# Designing an antibody against a TfoX N-terminal domain

A surface that mixes carboxylates with hydrophobic side chains poses a chemical problem: a binder must cover the nonpolar groups without stranding the charges away from water or hydrogen-bond partners. The target here, a TfoX N-terminal domain-containing protein from Flavobacteriaceae, presented such a site to an antibody Fv. All structures and binding effects described here were computed, not measured.

Target sequence: MAASTDYLDFILDQLSNWKTIHYKRMFGCIGLYADDLMFGIVSKELLYFKVDESNKADYLAAGSEALKLFKNNSVVASFYEVPIEILEDANQVIAWAKVSLEIQKSKDKK

Starting Fv: VH: QVQLQESGPGLVKPSETLSLTCTVSGFSVSKAYWHWVRQAPGKGLEWLGVIYRSGRTKYNTPFTSRLTISVDTSKNQFSLKLSSVTAADTAVYYCARLDRFSFDHWGQGTLVTVSS VL: EIVLTQSPDFQSVTPKEKVTITCRASQSVYSVLHWYQQKPDQSPKLLIKHASELHSGIPSRFSGSGSGTDFTLTINSLEAEDAATYYCQQSRKLPYTFGQGTKLEIK

Predicted complex (target, then binder):
């Protein structure tokens, strides 16, 4: 299910000192965009960031799991839950968001 | 069904260490954020601290030198130790699960009295 | 630290009346503000999460509203079983804090 507007506002505030963040309501969730690239997803009041081999170890060490969508809990292997201790600290959540945006920028090169 | 149950001594002498265990059933202790909250008799609720899934902890400022929260995954438990207690530490102690920033499950609470 | 101030501290109410309890935060908590019910000798029970979302299994006579610094818990058509102490709680910033509580009694 999509996150409430109130939870989204909290997430945007935590990222507010970094970049202008745009969002789009999507199929069962909310996509978070910076520089026109989707770096994050909000679903069921949880935040997820884009992951590849460069940052996956940090998520696994924090006990995070991959995003599951739809009623059948299909796994979206390239997005992992942002741990609450990171989300609670605006500087830390911005640092993790920057890595996720760089992952998307590297995939989007000509 | 997720259930939390506090256990430990109900009476602790001043200057000694208060030690409590929260036993979790119906859910893996390694998969959530676990908190301790206390309530002095006739008073409100006071947040003590958290242990994250990584094993890292954060404590409320007055308790940083006295409080230890730890997890034992083999017993599916997490614990509280509060050293150098005084009568001001007399309270009902609750363990609780944080889910999506709210406390959705609480133990029944256990009264700990600090007295000679 | 964020101080939550509830009003009133105590209210004696008649069944079937509408009850409002307010919570004011010393700084914005956005909508990361929750409400709990605590009956005598019981642990707190989650009622409303994120200012306005009713927790699973909670009767629809309970509702919450507000954002930023000003929040309201409403009990529409009070029932005898609603006699309890009510707490707001913020998770916007560590340390997490609770309001001082509002005790409701039935006339």
């Amino acid at each position: 299910m999509a996150a409430s507007t109130d939870y989204l506002d909290f997430i945007l505030d935590q990222l507010s000192n970094w970049k202008t963040i745009h969002y789009k309501r999507m199929f069962g969730c909310i996509g978070l965009y910076a520089d026109d690239l989707m770096f994050g997803i909000v679903s069921k009041e949880l935040l997820y960031f884009k992951v590849d081999e460069s940052n996956k170890a940090d998520y696994l060490a924090a006990g995070s799991e991959a995003l599951k969508l739809f009623k059948n809990n299909s796994v979206v292997a390239s997005f992992y839950e942002v741990p609450i201790e990171i989300l609670e600290d605006a500087n830390q959540v911005i640092a993790w968001a920057k890595v996720s945006l760089e992952i998307q920028k590297s995939k989007d090169k000509k | 069904q997720v259930q939390l149950q506090e256990s430990g001594p109900g009476l602790v002498k001043p200057s000694e260490t208060l030690s409590l265990t929260c036993t979790v059933s119906g859910f893996s202790v390694s998969k959530a954020y676990w908190h301790w909250v206390r309530q002095a008799p006739g008073k409100g609720l006071e947040w003590l601290g958290v242990i994250y899934r990584s094993g890292r902890t954060k404590y409320n400022t007055p308790f940083t030198s006295r409080l230890t929260i730890s997890v034992d995954t083999s017993k599916n438990q997490f614990s509280l130790k509060l050293s150098s207690v005084t009568a001001a530490d007399t309270a009902v102690y609750y363990c609780a699960r944080l889910d999506r920033f709210s406390f959705d499950h609480w133990g029944q609470g256990t009264l700990v009295t600090v007295s000679s | 630290e964020i101080v939550l101030t509830q009003s009133p501290d105590f209210q004696s109410v008649t069944p079937k009346e509408k009850v409002t309890i307010t919570c004011r935060a010393s700084q914005s908590v956005y909508s990361v503000l929750h409400w709990y019910q605590q009956k005598p000798d019981q642990s707190p029970k989650l009622l409303i999460k994120h200012a306005s979302e009713l927790h699973s299994g909670i009767p629809s006579r309970f509702s919450g509203s507000g954002s930023g610094t000003d929040f309201t818990l409403t009990i529409n058509s009070l029932e005898a079983e609603d006699a309890a102490t009510y707490y707001c709680q913020q998770s916007r910033k560590l340390p997490y804090t609770f309001g001082q509580g509002t005790k409701l009694e039935i006339k």

Numbering runs sequentially along each chain, not by an antibody scheme. In the starting model, the heavy chain covered target I84 and reached E65, E81 and E85. The light chain lay against target F10 and D13, and both chains met target E88. Each step was compared with the baseline, the best design up to that point.

## Step 1: heavy-chain Y52R, light-chain Y96K

Heavy-chain Y52R with light-chain Y96K was predicted to destabilize the complex greatly. Both tyrosines had hydrogen-bonded to target E88, and heavy-chain Y52 had also rested on target I84 and E85. The variant had no reliable pose, so its contacts were unknown. Complementary charge apparently could not replace this pair of rings, and the starting design remained the baseline.

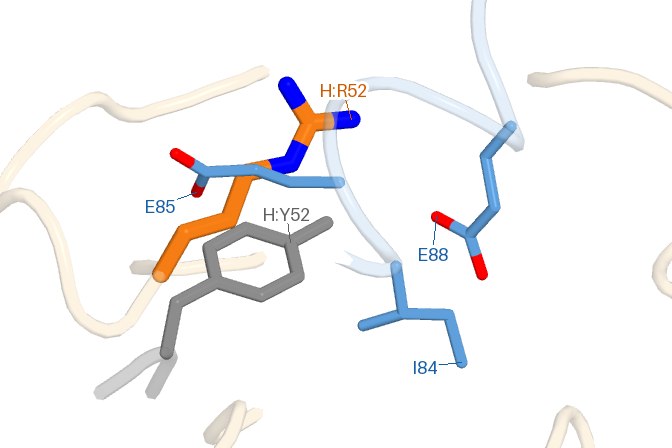
Heavy-chain Y52R near target I84, E85 and E88, with the old side chain gray, the new one orange and target residues blue. In every panel, a dashed line is a polar contact in that particular model; the text counts only contacts that most of the models share.

## Step 2: heavy-chain R53Q, light-chain Y30F

The calculation strongly disfavored heavy-chain R53Q with light-chain Y30F. The arginine had formed a salt bridge with target E81 and hydrogen bonds to S64 and the A62 backbone, while the tyrosine had bonded to target D13. No dependable structure emerged, but losing the charge, the hydroxyl or both was a plausible cause.

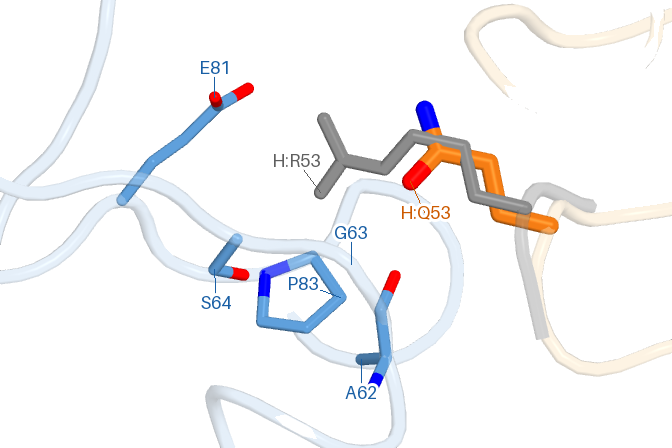
Heavy-chain R53Q beside target A62, S64 and E81.

## Step 3: light-chain V32L/L94T

Light-chain V32L/L94T gave a large predicted gain. The new leucine lay against target F10, as valine had, while threonine largely withdrew from target E88. Heavy-chain K58 gained a salt bridge to that glutamate. Meanwhile, heavy-chain R100 and F101 lost their packing on target E45 and F10, respectively, and light-chain S31 lost its hydrogen bond to target D6.

Leucine may have filled the space beside the target's ring better, or threonine may have relieved crowding at the carboxylate. Their effects could not be separated, and both edits entered the baseline.

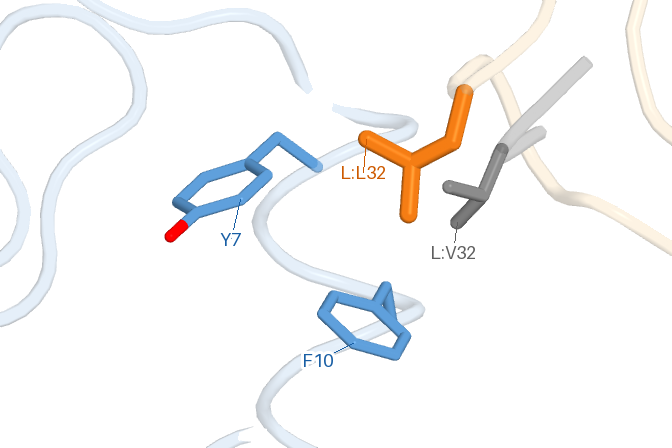
Light-chain V32L beside target Y7 and F10.

## Step 4: heavy-chain Y52N/F101M

Heavy-chain Y52N/F101M was expected to reduce affinity. Asparagine only grazed target E85, giving up the tyrosine's packing and its bond to target E88. Methionine kept target I84 but missed Y7 and L87, which phenylalanine had also covered. The broad rings probably spanned this surface better, and the baseline kept them.

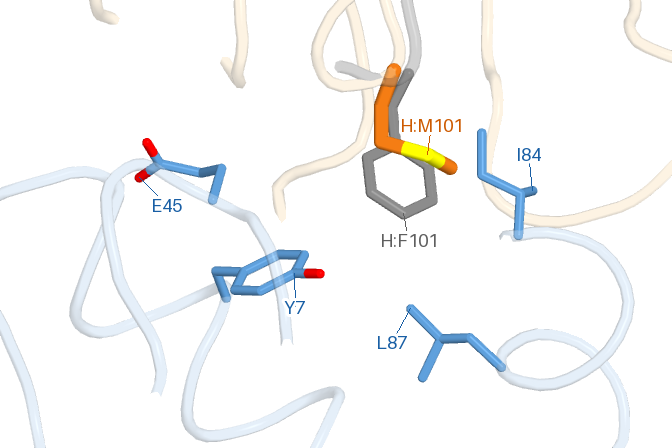
Heavy-chain F101M among target Y7, I84 and L87.

## Step 5: heavy-chain Y33S/S54L

A predicted loss followed heavy-chain Y33S/S54L. Tyrosine had both covered target I84 and bonded to its backbone, whereas serine scarcely reached it. Leucine traded a hydrogen bond to target E85 for packing against A61, A62, E85 and I86. The added nonpolar contact apparently did not repay what was surrendered.

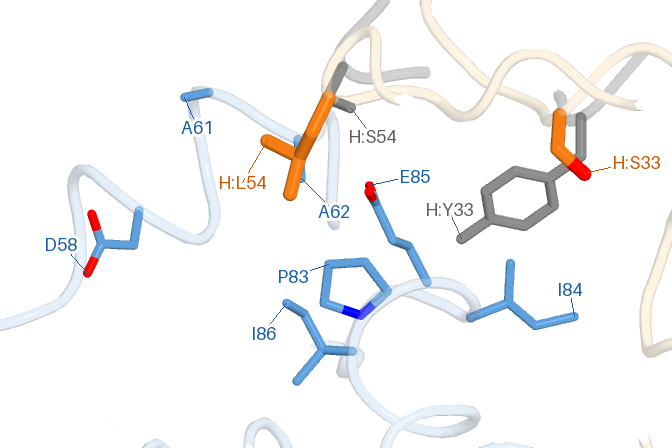
Heavy-chain Y33S/S54L near target A61, A62, I84, E85 and I86.

## Step 6: heavy-chain Y33R/Y52R, light-chain Y30A

Heavy-chain Y33R/Y52R with light-chain Y30A was expected to hurt badly. The heavy-chain tyrosines had both contacted target I84, and the light-chain one had lain along target D9, F10 and D13. The variant could not be placed with confidence. Flexible arginines and a short alanine were probably poor substitutes for these flat, hydrogen-bonding side chains.

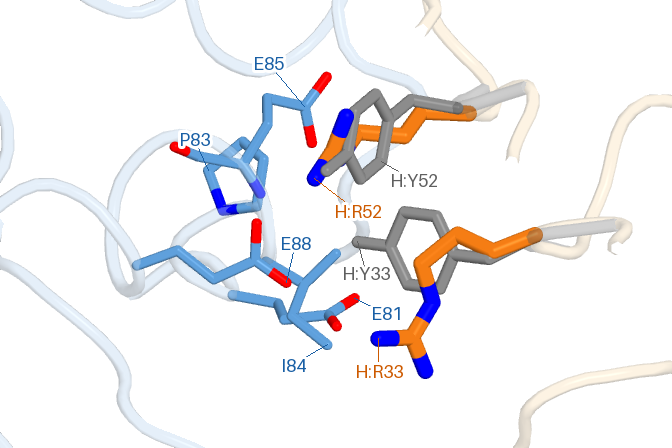
Heavy-chain Y33R/Y52R laid onto the earlier design's pose, near target I84, E85 and E88.

## Step 7: heavy-chain Y52L/S54V

Heavy-chain Y52L/S54V brought a large predicted loss. Of the tyrosine's partners, leucine retained only target E85. Valine touched target A61 and A62 but lacked serine's bond to E85, and light-chain Y96 lost its bond to target E88. Leaving carboxylates beside nonpolar groups without their hydroxyl partners may have been costly.

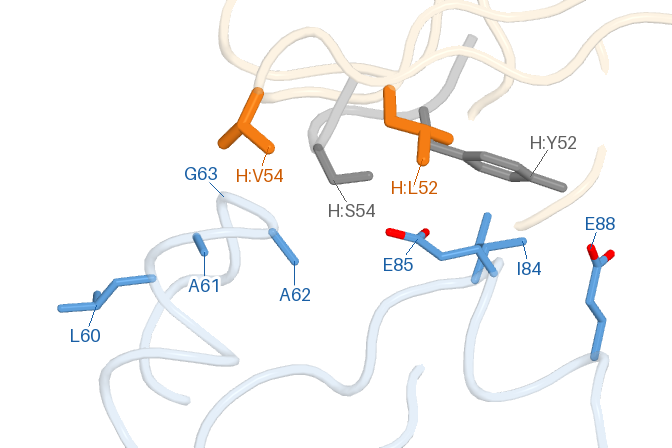
Heavy-chain Y52L/S54V with target A61, A62, I84, E85 and E88.

## Step 8: heavy-chain L98A/F101R

The calculation disfavored heavy-chain L98A/F101R. Alanine removed only a marginal contact with target I84. Arginine kept target I84 and paired with E88, but abandoned Y7 and L87. Heavy-chain K58 lost its own bridge to target E88, and heavy-chain R100 exchanged packing on target L46 for a bridge to E45. The new ion pairs seemingly did not offset the lost packing.

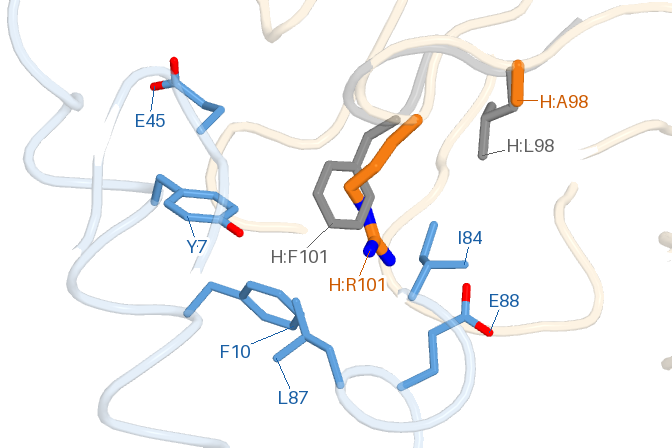
Heavy-chain L98A/F101R near target Y7, I84, L87 and E88.

## Step 9: heavy-chain Y33I, light-chain R92V/Y96L

Heavy-chain Y33I with light-chain R92V/Y96L was expected to reduce affinity sharply. Isoleucine lost the bond to the target I84 backbone, and leucine lost the one to target E88. Valine merely brushed target F10 and E88, whereas arginine had covered F10, paired with D13 and bonded to Q14. These shorter aliphatic side chains likely lacked both the reach and the hydrogen-bond donors that the site favored.

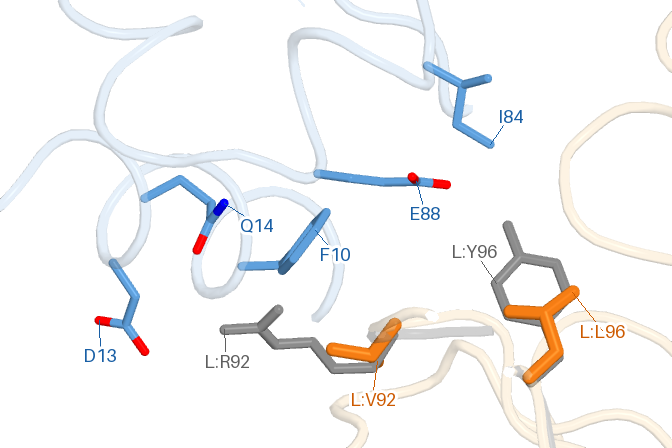
Light-chain R92V/Y96L near target F10, D13, Q14 and E88.

## Step 10: heavy-chain Y52K/S54V/F101R

Heavy-chain Y52K/S54V/F101R was predicted to be strongly destabilizing. The original residues had bonded to target E85 and E88 and covered Y7, I84 and L87. Without a trustworthy model of the variant, the loss could not be traced to particular contacts.

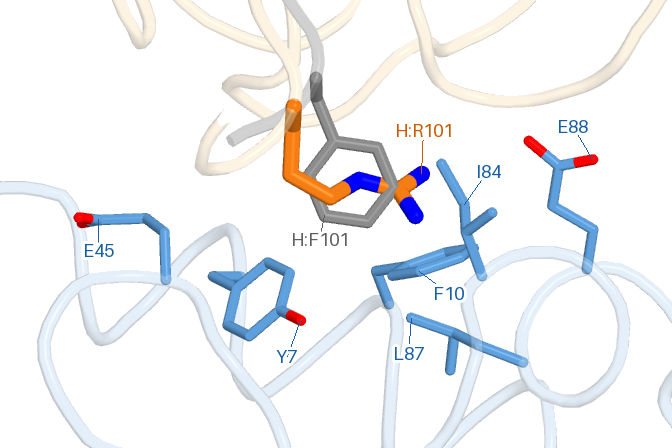
Heavy-chain F101R with target Y7, I84, L87 and E88.

## Step 11: heavy-chain F101Y, light-chain Y30I/Y96R

Heavy-chain F101Y with light-chain Y30I/Y96R was heavily disfavored by the calculation. The new tyrosine kept phenylalanine's partners and added target F10, while arginine replaced a hydrogen bond to target E88 with a salt bridge. Isoleucine still touched target F10 and D13, but lost D9 and the hydrogen bond to D13. These modest changes did not readily explain so large a loss.

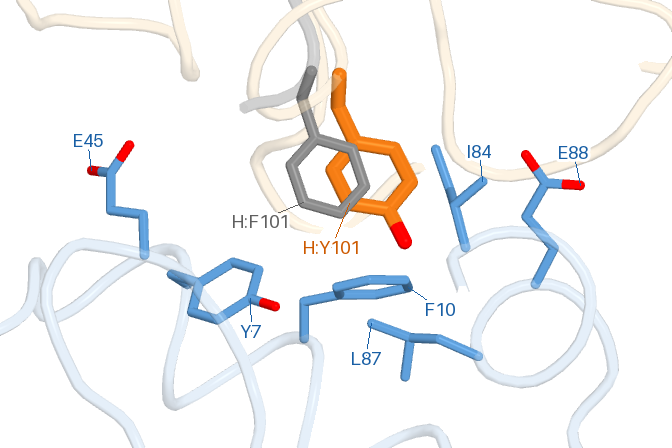
Heavy-chain F101Y among target Y7, F10, I84 and L87.

## Step 12: heavy-chain R53H, light-chain L32F/R92F

For heavy-chain R53H with light-chain L32F/R92F, the predicted loss was large. The arginines had paired with target E81 and D13, and leucine had rested on target F10. The new binding geometry was uncertain. Neither phenylalanine nor a mostly neutral histidine would be likely to preserve those salt bridges.

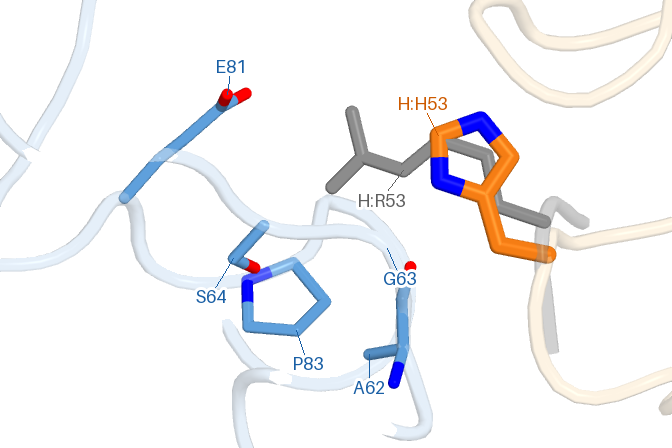
Heavy-chain R53H beside target A62, G63, S64 and E81.

## Step 13: heavy-chain K31R, light-chain S31F/H50R

Heavy-chain K31R with light-chain S31F/H50R was expected to hurt. The salt bridge to target E65 survived, and phenylalanine extended serine's contact with target D6 to Y7 and F10. However, light-chain R50 nearly lost touch with target E45, and heavy-chain Y52 and K58 lost their polar links to target E88. Those losses may have outweighed the wider packing.

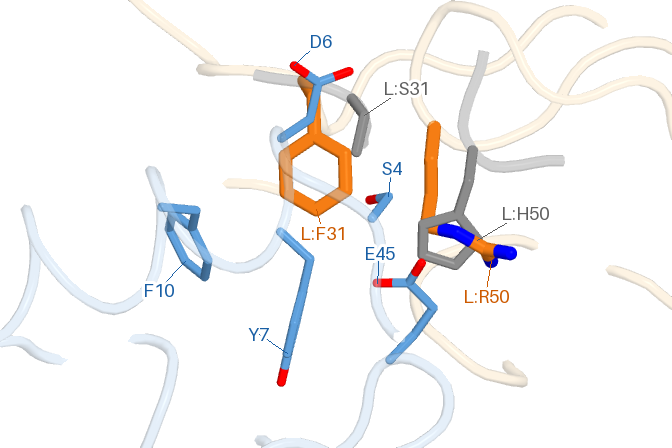
Light-chain S31F/H50R near target D6, Y7, F10 and E45.

## Step 14: heavy-chain S54R/F101R, light-chain Y96W

Heavy-chain S54R/F101R with light-chain Y96W was predicted to destabilize the complex severely. Heavy-chain R54 lay against target A61 and A62 instead of bonding to E85, and heavy-chain R101 retained only target I84. Tryptophan also touched target I84, but gave up the bond to E88. Neither arginine found a salt bridge, suggesting that added charge needed precise placement even on this acidic surface.

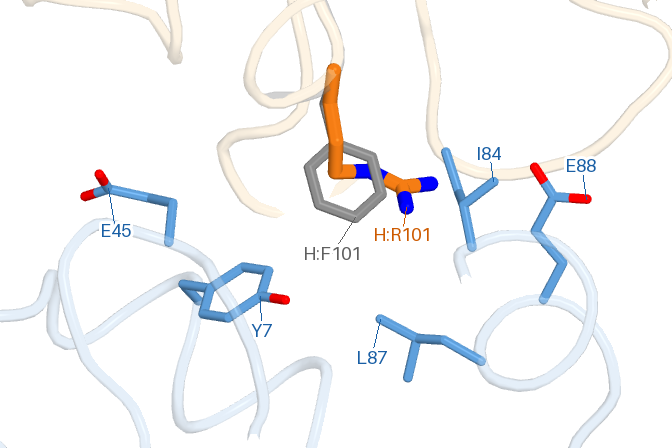
Heavy-chain F101R beside target Y7, I84 and L87.

## Step 15: heavy-chain Y52I/S54F/F101V

The calculation strongly disfavored heavy-chain Y52I/S54F/F101V. The edits removed the hydroxyls serving target E85 and E88, along with rings that had covered target I84. No convincing pose resulted. Hydrophobic character alone seemed insufficient to replace the original shapes and donors.

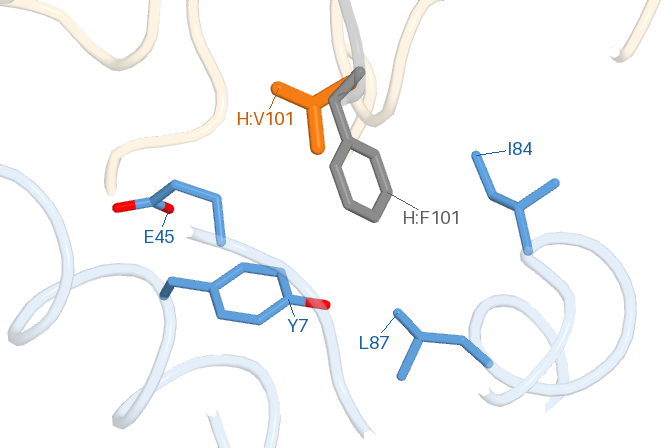
Heavy-chain F101V near target Y7, I84 and L87.

## Step 16: heavy-chain R53Y, light-chain L32V/R92M

Heavy-chain R53Y with light-chain L32V/R92M was expected to lower affinity greatly. It removed the positive partners of target E81 and D13 and restored the shorter valine beside target F10. The pose was unresolved, although the result fitted a need for one or both arginines.

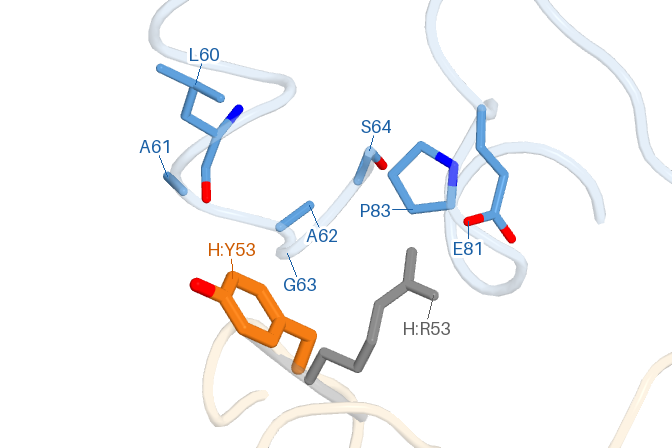
Heavy-chain R53Y laid onto the earlier design's pose, near target A62, S64 and E81.

## Step 17: heavy-chain R100H/F101H, light-chain A51V

Heavy-chain R100H/F101H with light-chain A51V was predicted to stabilize the complex. Heavy-chain H100 stayed against target L46 but lost arginine's bond to the K44 backbone. Heavy-chain H101 released target L87, kept its packing on Y7 and I84, and added hydrogen bonds to Y7 and the E45 backbone. Light-chain position 51 made no lasting target contact before or after.

A ring able to both pack and hydrogen-bond may have suited this partly polar spot, though no edit was isolated. The bridge from heavy-chain K58 to target E88 disappeared, suggesting it was dispensable. All three edits joined the baseline.

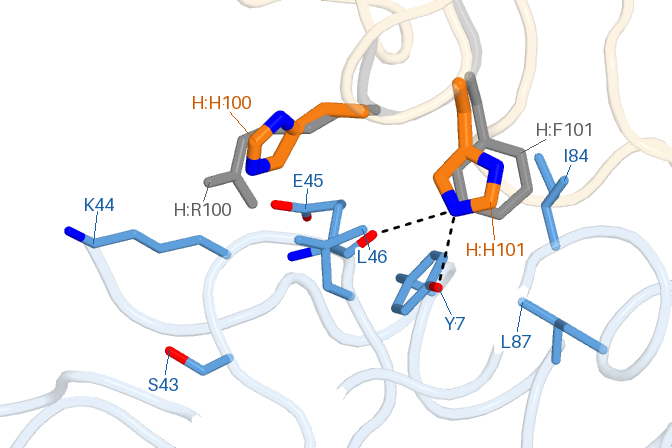
Heavy-chain R100H/F101H with target Y7, K44, E45, L46 and I84.

## Step 18: heavy-chain Y52E/H100L, light-chain Y96V

Heavy-chain Y52E/H100L with light-chain Y96V produced a predicted loss. Leucine preserved the contact with target L46, but glutamate left target I84 and sat close to the like-charged E85, and valine lost target E88. Heavy-chain S54 and H101 lost their bonds to target E85 and Y7, respectively. New polar links from heavy-chain Y33 to target E85, and from heavy-chain K58 and the light-chain T94 backbone to target E88, apparently did not compensate. The baseline stood.

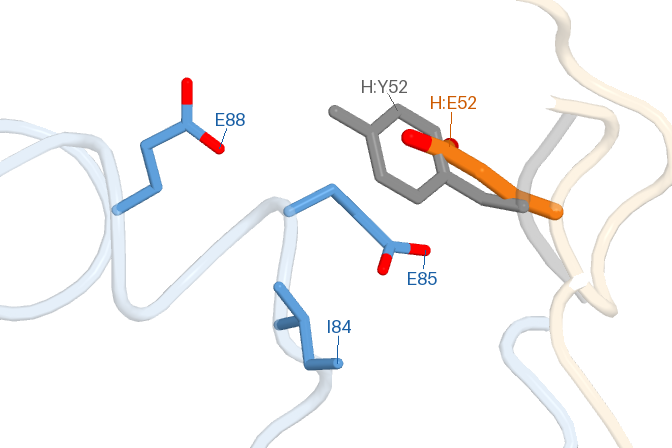
Heavy-chain Y52E beside target I84, E85 and E88.

## The resulting design

The best design carried heavy-chain R100H/F101H and light-chain V32L/A51V/L94T. It showed a large predicted gain over the start, with a confidently modelled interface.

Final Fv: VH: QVQLQESGPGLVKPSETLSLTCTVSGFSVSKAYWHWVRQAPGKGLEWLGVIYRSGRTKYNTPFTSRLTISVDTSKNQFSLKLSSVTAADTAVYYCARLDHHSFDHWGQGTLVTVSS VL: EIVLTQSPDFQSVTPKEKVTITCRASQSVYSLLHWYQQKPDQSPKLLIKHVSELHSGIPSRFSGSGSGTDFTLTINSLEAEDAATYYCQQSRKTPYTFGQGTKLEIK

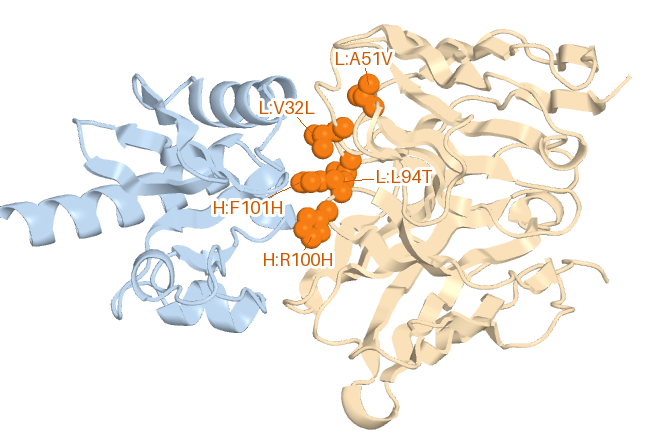
The whole final complex, with the target pale blue, the binder pale orange and side chains that differ from the start as orange spheres.

## What this target wants from a binder

Because every step combined edits, preferences at single positions remained inferences. The predictions favored tyrosines that combined packing with polar contact: heavy-chain Y33 at target I84, light-chain Y30 at target D13 and light-chain Y96 at target E88. They also favored keeping heavy-chain Y52 over target I84 and E85, and the small hydroxyl of heavy-chain S54 at target E85. Positive charge was favored where it had a well-placed partner, with heavy-chain K31 and R53 meeting target E65 and E81, and light-chain R92 meeting target D13.

The predicted gains came with leucine at light-chain 32 against target F10, a smaller polar residue at light-chain 94, and histidines at heavy-chain 100 and 101 against target L46, Y7 and I84. Any role for light-chain V51 was unexplained.

The calculation disfavored combinations that replaced the interface tyrosines, removed the arginines paired with target E81 and D13, swapped hydroxyls for nonpolar groups beside carboxylates, or put an acid next to target E85. Simply adding positive charge or bulk did not rescue them.